Nanobody substitutions against Dialister shikimate kinase

The target is shikimate kinase from Dialister: MHRKPITKNIFLIGMPGAGKSTIGKILSENLFLPFYDADIYLESSIGKSISSLFIQGEDIFRDIETEILKKLVLKKAIIATGGGVIVRKENRELLKKEGFVFFIDRKIEDIKKDIQKEYRPLLRKGVSLESLYEERLPLYKEVADFHILNKVRISEVIDEIQEKIKQLHILQKV

The starting nanobody, numbered sequentially along its chain, is: QVQLQESGGGLVQPGGSLRLSCAASGTLIRIYGMGWYRQAPGKERELVASISPNDYINYAESVEGRFTISRDNVKNTLYLQMNSLKPEDTAMYYCRDGFSQSWGQGTQVTVSS

Every structure and every statement about binding here comes from computation, not from experiment.

1. The first candidate is R30S+Y32D+P53V. In the starting binder, R30 has no steady contact, Y32 lies against target T7, L31, L33 and I165 and hydrogen bonds to H169, and P53 rests on target T7 and L33. Predicted binding is much stronger, and this becomes the running best. The binder shifts, bringing S30 against target R3, while D32 forms a salt bridge with R3 and keeps the bond to H169. V53 sits on target L31 and L33 and takes over from binder G33 the backbone hydrogen bond to L31. Valine has the backbone NH that proline lacks, which may help, but the three substitutions share the credit.

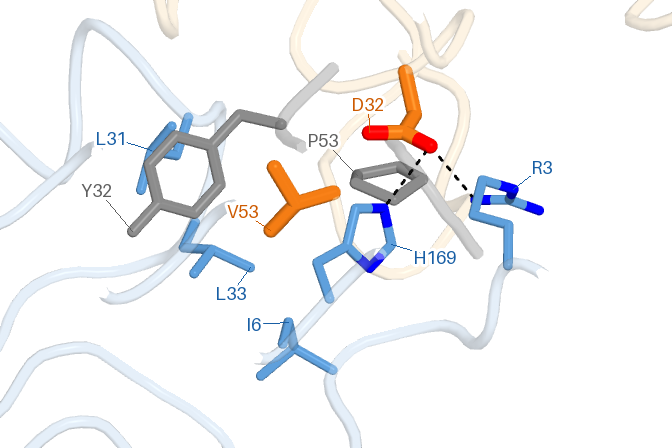
Y32D and P53V near target R3, L31, L33 and H169, the old binder overlaid on the new pose, with old side chains gray, new ones orange and target residues blue. The close-ups each come from a single predicted structure, whose polar contacts are dashed; the text counts only contacts that most of the models share.

2. In I31S+N54M, the binder's I31 has no steady partner and N54 lies on target L33. Computed binding goes down. M54 reaches target I10 as well as L33, and S31 grazes K166 and H169, but the pose moves and D32 loses its bonds to target R3 and H169. The extra hydrophobic contact apparently does not pay for the rearrangement.

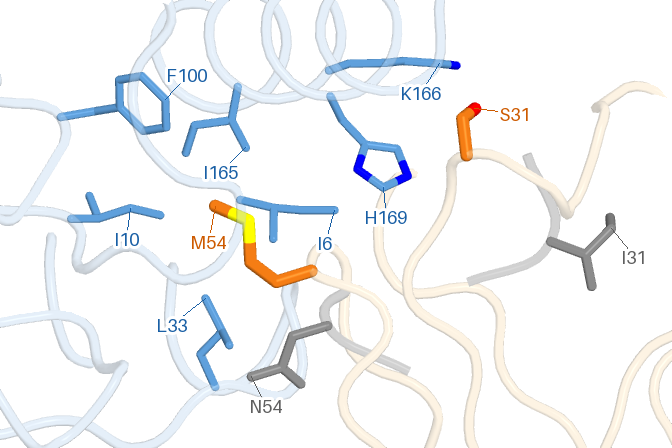
N54M and I31S beside target I10, L33, K166 and H169.

3. Next is I29W+V53W+R96H. Binder I29 only brushes target K166, V53 holds target L31 and L33, and R96 hydrogen bonds to target N30. The candidate is predicted to bind far worse, with no reliable pose. Tryptophan may be too large where the two backbones meet, although either other substitution could contribute.

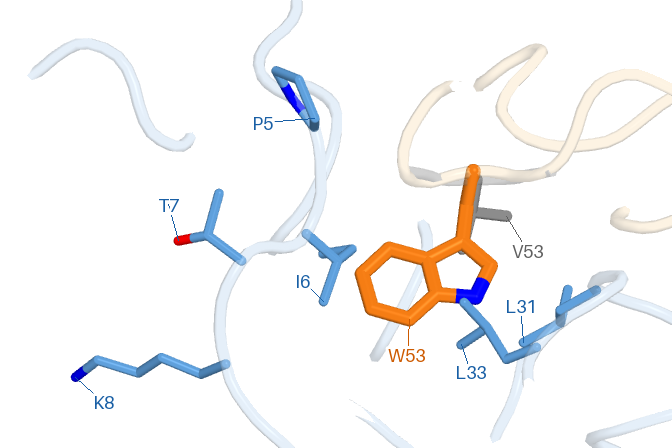
V53W near target I6, L31 and L33, overlaid on the earlier pose.

4. L28V+V53I+F99S changes V53 again, along with L28, whose backbone bonds to target K166, and F99, which lies across target L31, Q162, I165, K166 and H169. The modelled interaction gets much weaker, and the binder cannot be placed with confidence. Serine cannot cover the helical surface that the phenyl ring does, so F99S is a natural suspect.

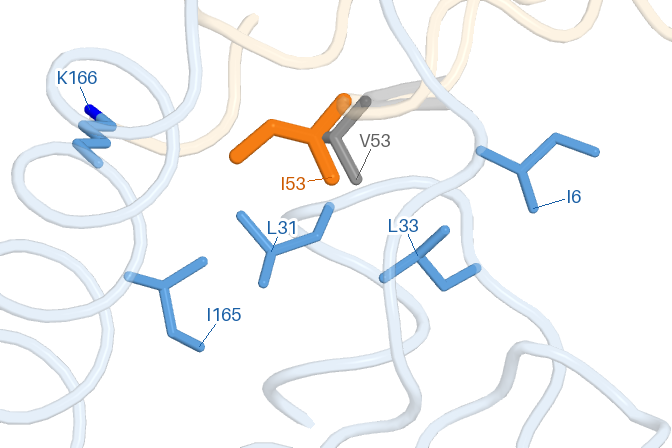
V53I among target I6, L31, L33 and I165.

5. With L28D+I31S, the binder changes one residue that bonds to target K166 through its backbone and another with no steady contact. Computed binding drops sharply and no dependable pose emerges. The old contacts do little to explain this, though I31S has now appeared in two weaker candidates.

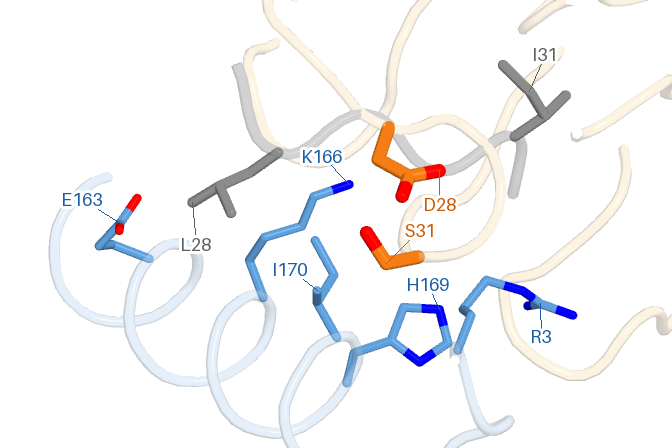
L28D and I31S near target K166, H169 and I170, overlaid on the earlier pose.

6. D32L+S50H+F99G replaces the binder's partner for target R3 and H169, a serine lying against target F32, and the ring on the target's C-terminal helix. Predicted binding is far weaker, and the pose is uncertain. Losing a charge and an aromatic ring while adding bulk beside target F32 gives three plausible causes that cannot be separated.

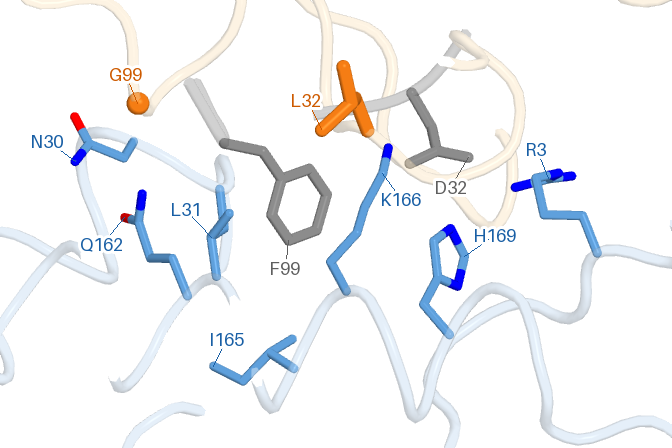
F99G and D32L near target R3, L31, I165 and H169, overlaid on the earlier pose.

7. In D32L+D55F+G98L, both binder aspartates form salt bridges with target R3, D55 also touches P5, and the backbone of G98 bonds to target Q162. This candidate is predicted to bind much worse and has no trustworthy pose. Both charged partners of the arginine are gone, and leucine may not adopt the CDR3 backbone shape that glycine allows.

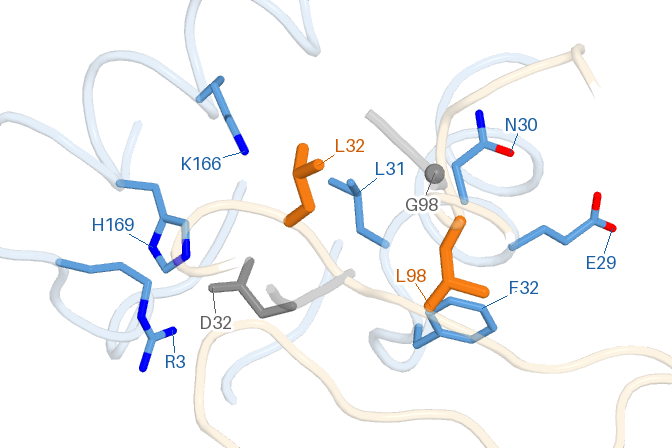
D32L and G98L near target R3, N30, L31 and H169, overlaid on the earlier pose.

8. S30F+D55I+Q101N alters S30 and D55, both touching target R3, and Q101, which lies on target N30 and hydrogen bonds to D159. Computed binding goes down a long way. F30 finds target K166, H169 and I170, and I55 keeps P5, but the shorter N101 holds nothing steadily. Both salt bridges to R3 disappear, as does the contact of binder D32 with H169. The new ring probably gains less than these polar losses cost.

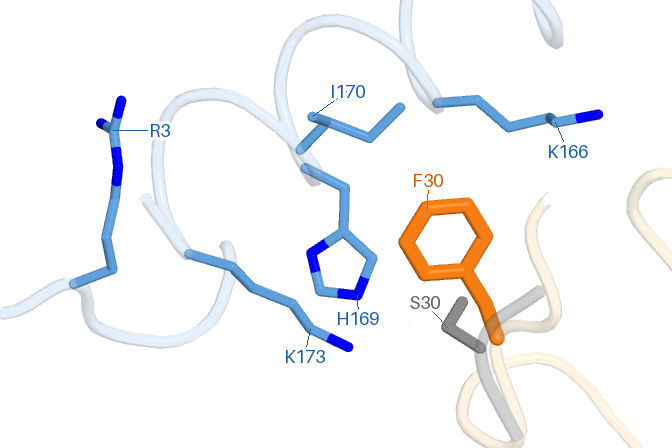
S30F beside target R3, K166, H169 and I170.

9. S52E+V53G changes neighbors in CDR2, where S52 rests on target F32 and V53 on L31 and L33. The modelled interaction gets far weaker, leaving the binder's position unresolved. Glycine would strip away hydrophobic contact and loosen the backbone, while glutamate would put a charge against an aromatic ring.

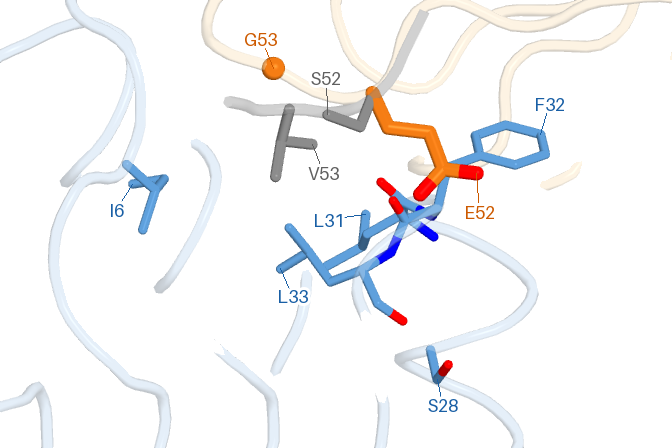
V53G and S52E near target L31, F32 and L33, overlaid on the earlier pose.

10. For D55Y+F99Q, the outgoing residues are the aspartate at target R3 and P5 and the phenylalanine spanning target L31 and the C-terminal helix. Predicted binding is much weaker, without a credible pose. Tyrosine cannot make a salt bridge, and polar glutamine is probably a poor match for target L31 and I165.

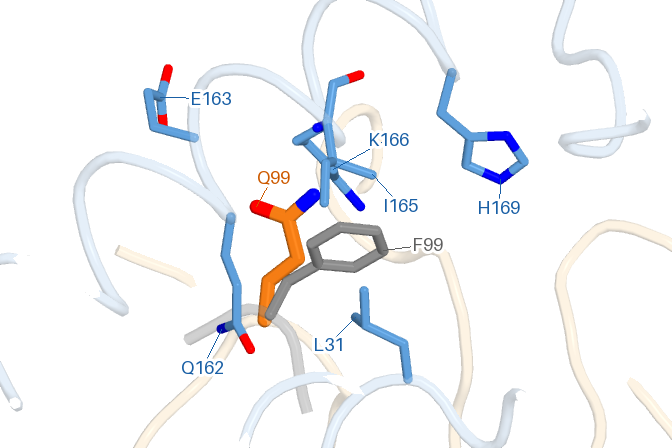
F99Q near target L31, Q162, I165 and K166, overlaid on the earlier pose.

11. S30L+G35S+S52P enlarges three small binder residues: S30 touches target R3, G35 skims target F32, and S52 lies against that same ring. Computed binding falls steeply, and no pose is convincing. Space around target F32 may be tight, and proline could also distort CDR2.

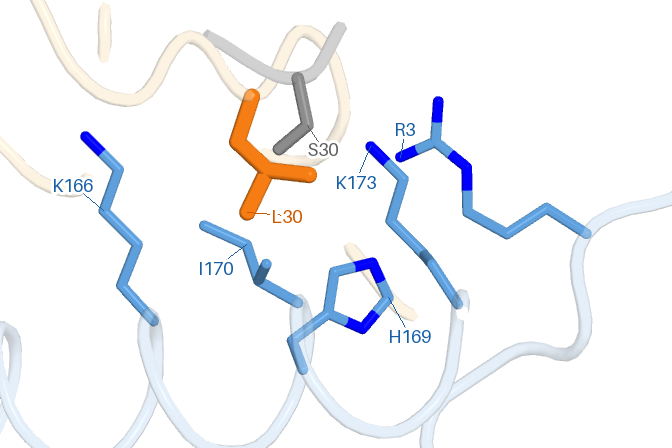
S30L near target R3, K166, H169 and I170.

12. In M34I+D55W+G98F, binder M34 has only a glancing contact with target F32, D55 pairs with R3, and G98 bonds to Q162. The candidate is predicted to bind far worse and does not settle into a clear pose. As in candidate 7, bulky hydrophobic residues replace both D55 and G98, so lost charge and a crowded CDR3 remain possible explanations.

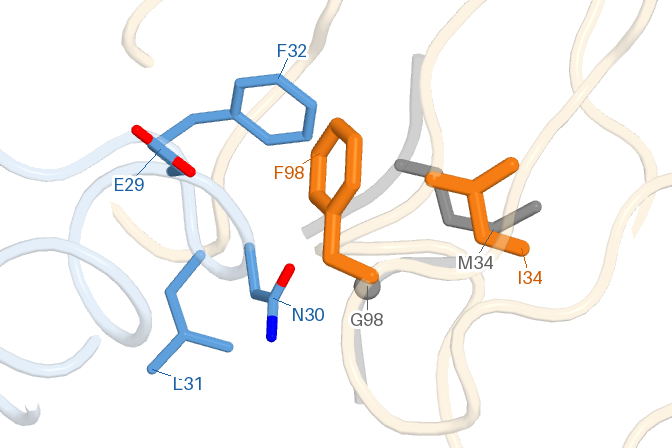
G98F and M34I near target N30, L31 and F32, overlaid on the earlier pose.

13. L28I+D32N+F99Y makes conservative changes at the binder's contacts with target K166, with R3 and H169, and with L31 and the C-terminal helix. The modelled interaction gets weaker. Y99 keeps target L31, Q162 and K166 and hydrogen bonds to H169, but loses I165. Neither I28 nor N32 makes a steady contact, and the bonds from binder G98 to target Q162 and binder Q101 to target D159 go. The new hydroxyl seems insufficient to offset these losses.

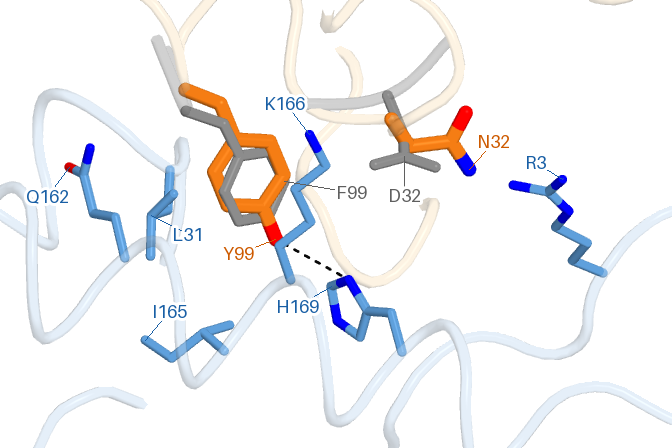
F99Y and D32N among target R3, L31, Q162, K166 and H169.

14. S52L+N54S replaces the serine on target F32 and the asparagine on target L33. Predicted binding is far weaker, with no reliable placement. Glutamate, proline and leucine at binder position 52 have all accompanied large losses, suggesting little room there, though none is tested alone.

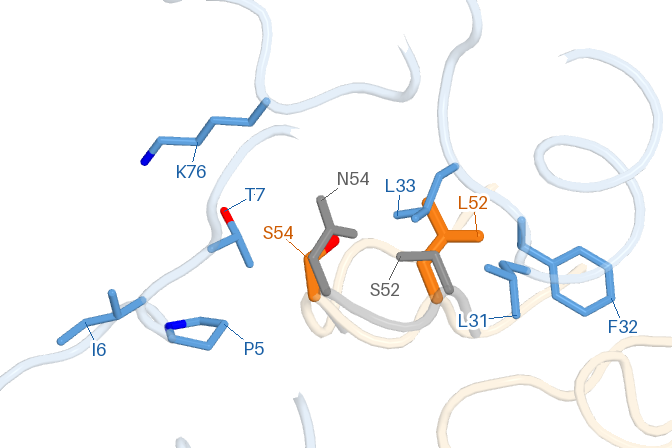
N54S and S52L near target L31, F32 and L33.

15. In L28P+S50R, binder L28 bonds through its backbone to target K166, and S50 sits against target F32. Computed binding goes down heavily, and the pose is in doubt. Arginine, like histidine earlier, may crowd the target's ring, and proline could reshape CDR1.

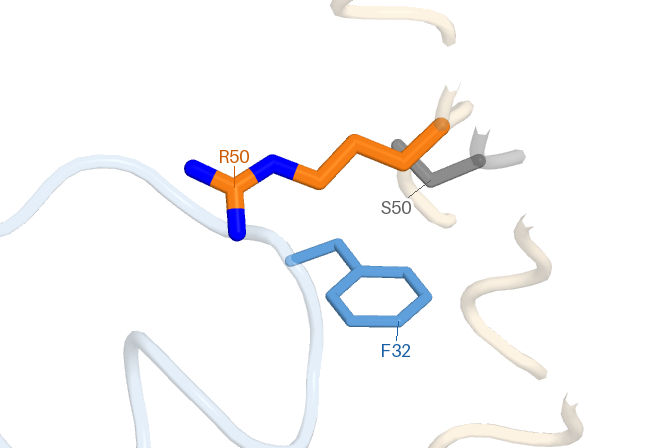
S50R beside target F32.

16. L28D+Y56E changes L28, with its backbone bond to target K166, and Y56, which has no steady contact in the running best. The candidate is predicted to bind better and becomes the running best. Neither new acid touches the target steadily. Binder I31 now lies on target I170 and K173, and the backbone of V53 gains a bond to H169, while S30 leaves R3 and D32 loses its bonds to R3 and H169. Added negative charge may suit a site rich in lysine and arginine, but direct contacts do not explain the gain. L28D also appeared in candidate 5, so the loss there may owe more to I31S.

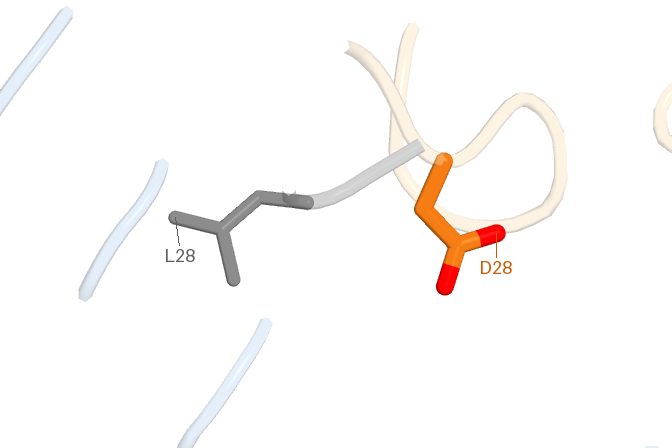
L28D with the old binder overlaid on the new pose, and no target residue near enough to draw.

17. I31F+G33I+F99Y starts from this new running best, where I31 touches target H169, I170 and K173, G33 grazes target F32, and F99 lies on target L31 and K166. The modelled interaction gets much weaker, and no pose can be trusted. All three side chains grow, which may overfill the interface.

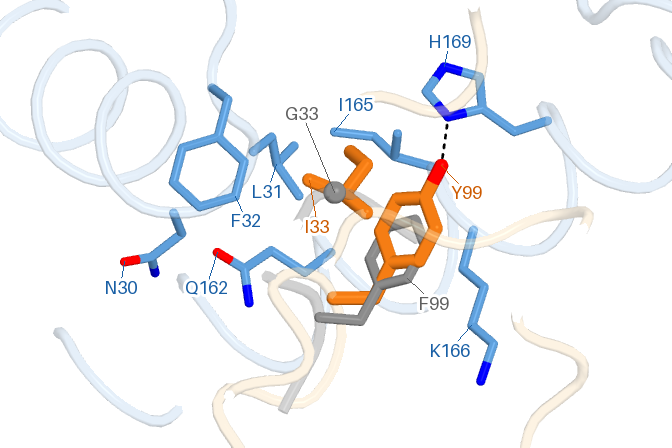
F99Y and G33I near target L31, F32, K166 and H169.

18. G33T+N54D+F99L changes the glycine beside target F32, the asparagine on L33, and the ring on L31 and K166. Predicted binding is far weaker, again without a dependable pose. A branched residue may not fit at binder position 33, aspartate puts a charge against a leucine, and L99 lacks the flat ring.

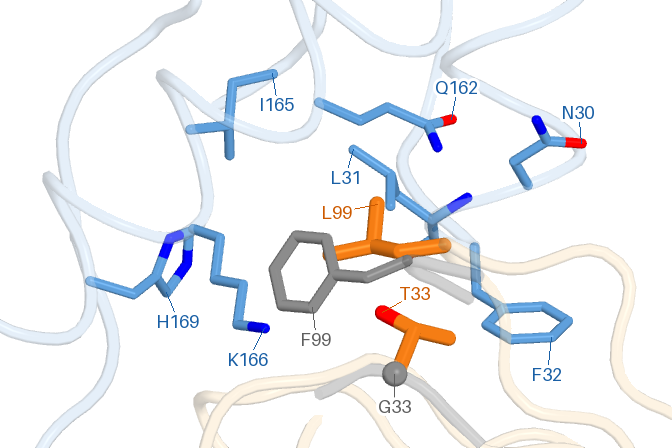
F99L and G33T near target L31, F32 and K166, overlaid on the earlier pose.

The best design is candidate 16, which carries L28D+R30S+Y32D+P53V+Y56E. It has a confidently modelled interface and is predicted to bind far better than the start.

Its sequence is: QVQLQESGGGLVQPGGSLRLSCAASGTDISIDGMGWYRQAPGKERELVASISVNDEINYAESVEGRFTISRDNVKNTLYLQMNSLKPEDTAMYYCRDGFSQSWGQGTQVTVSS

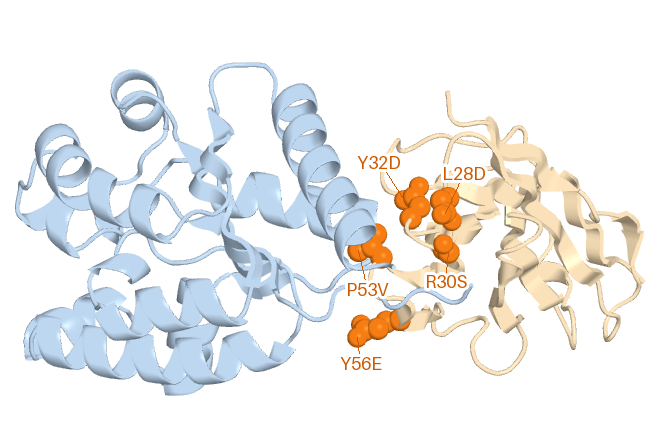
The whole final complex, with the target pale blue, the binder pale orange and side chains that differ from the start as orange spheres.

The predictions favor a binder that grips the target's L31, F32 and L33 together with the neighboring C-terminal helix. Target F32 is surrounded by the framework's Y37 and L47 and by the small CDR2 residues S50 and S52. A compact hydrophobic valine at binder position 53 covers target L31 and L33 and makes backbone bonds to L31 and H169, with binder N54 on L33 and D55 on P5. Along the helix, the favored residues are phenylalanine at binder position 99, against target L31 and K166, and isoleucine at 31, against H169, I170 and K173. Binder Q101 adds a hydrogen bond to the backbone of target N30.

Acidic residues around the edge are also favored, although the best design does without salt bridges to target R3. The predictions argue against enlarging binder G33, S50, S52 or G98, making D55 hydrophobic, or replacing I31, V53 or F99. Every candidate combines substitutions, so these preferences are inferred from patterns and not established for any single position.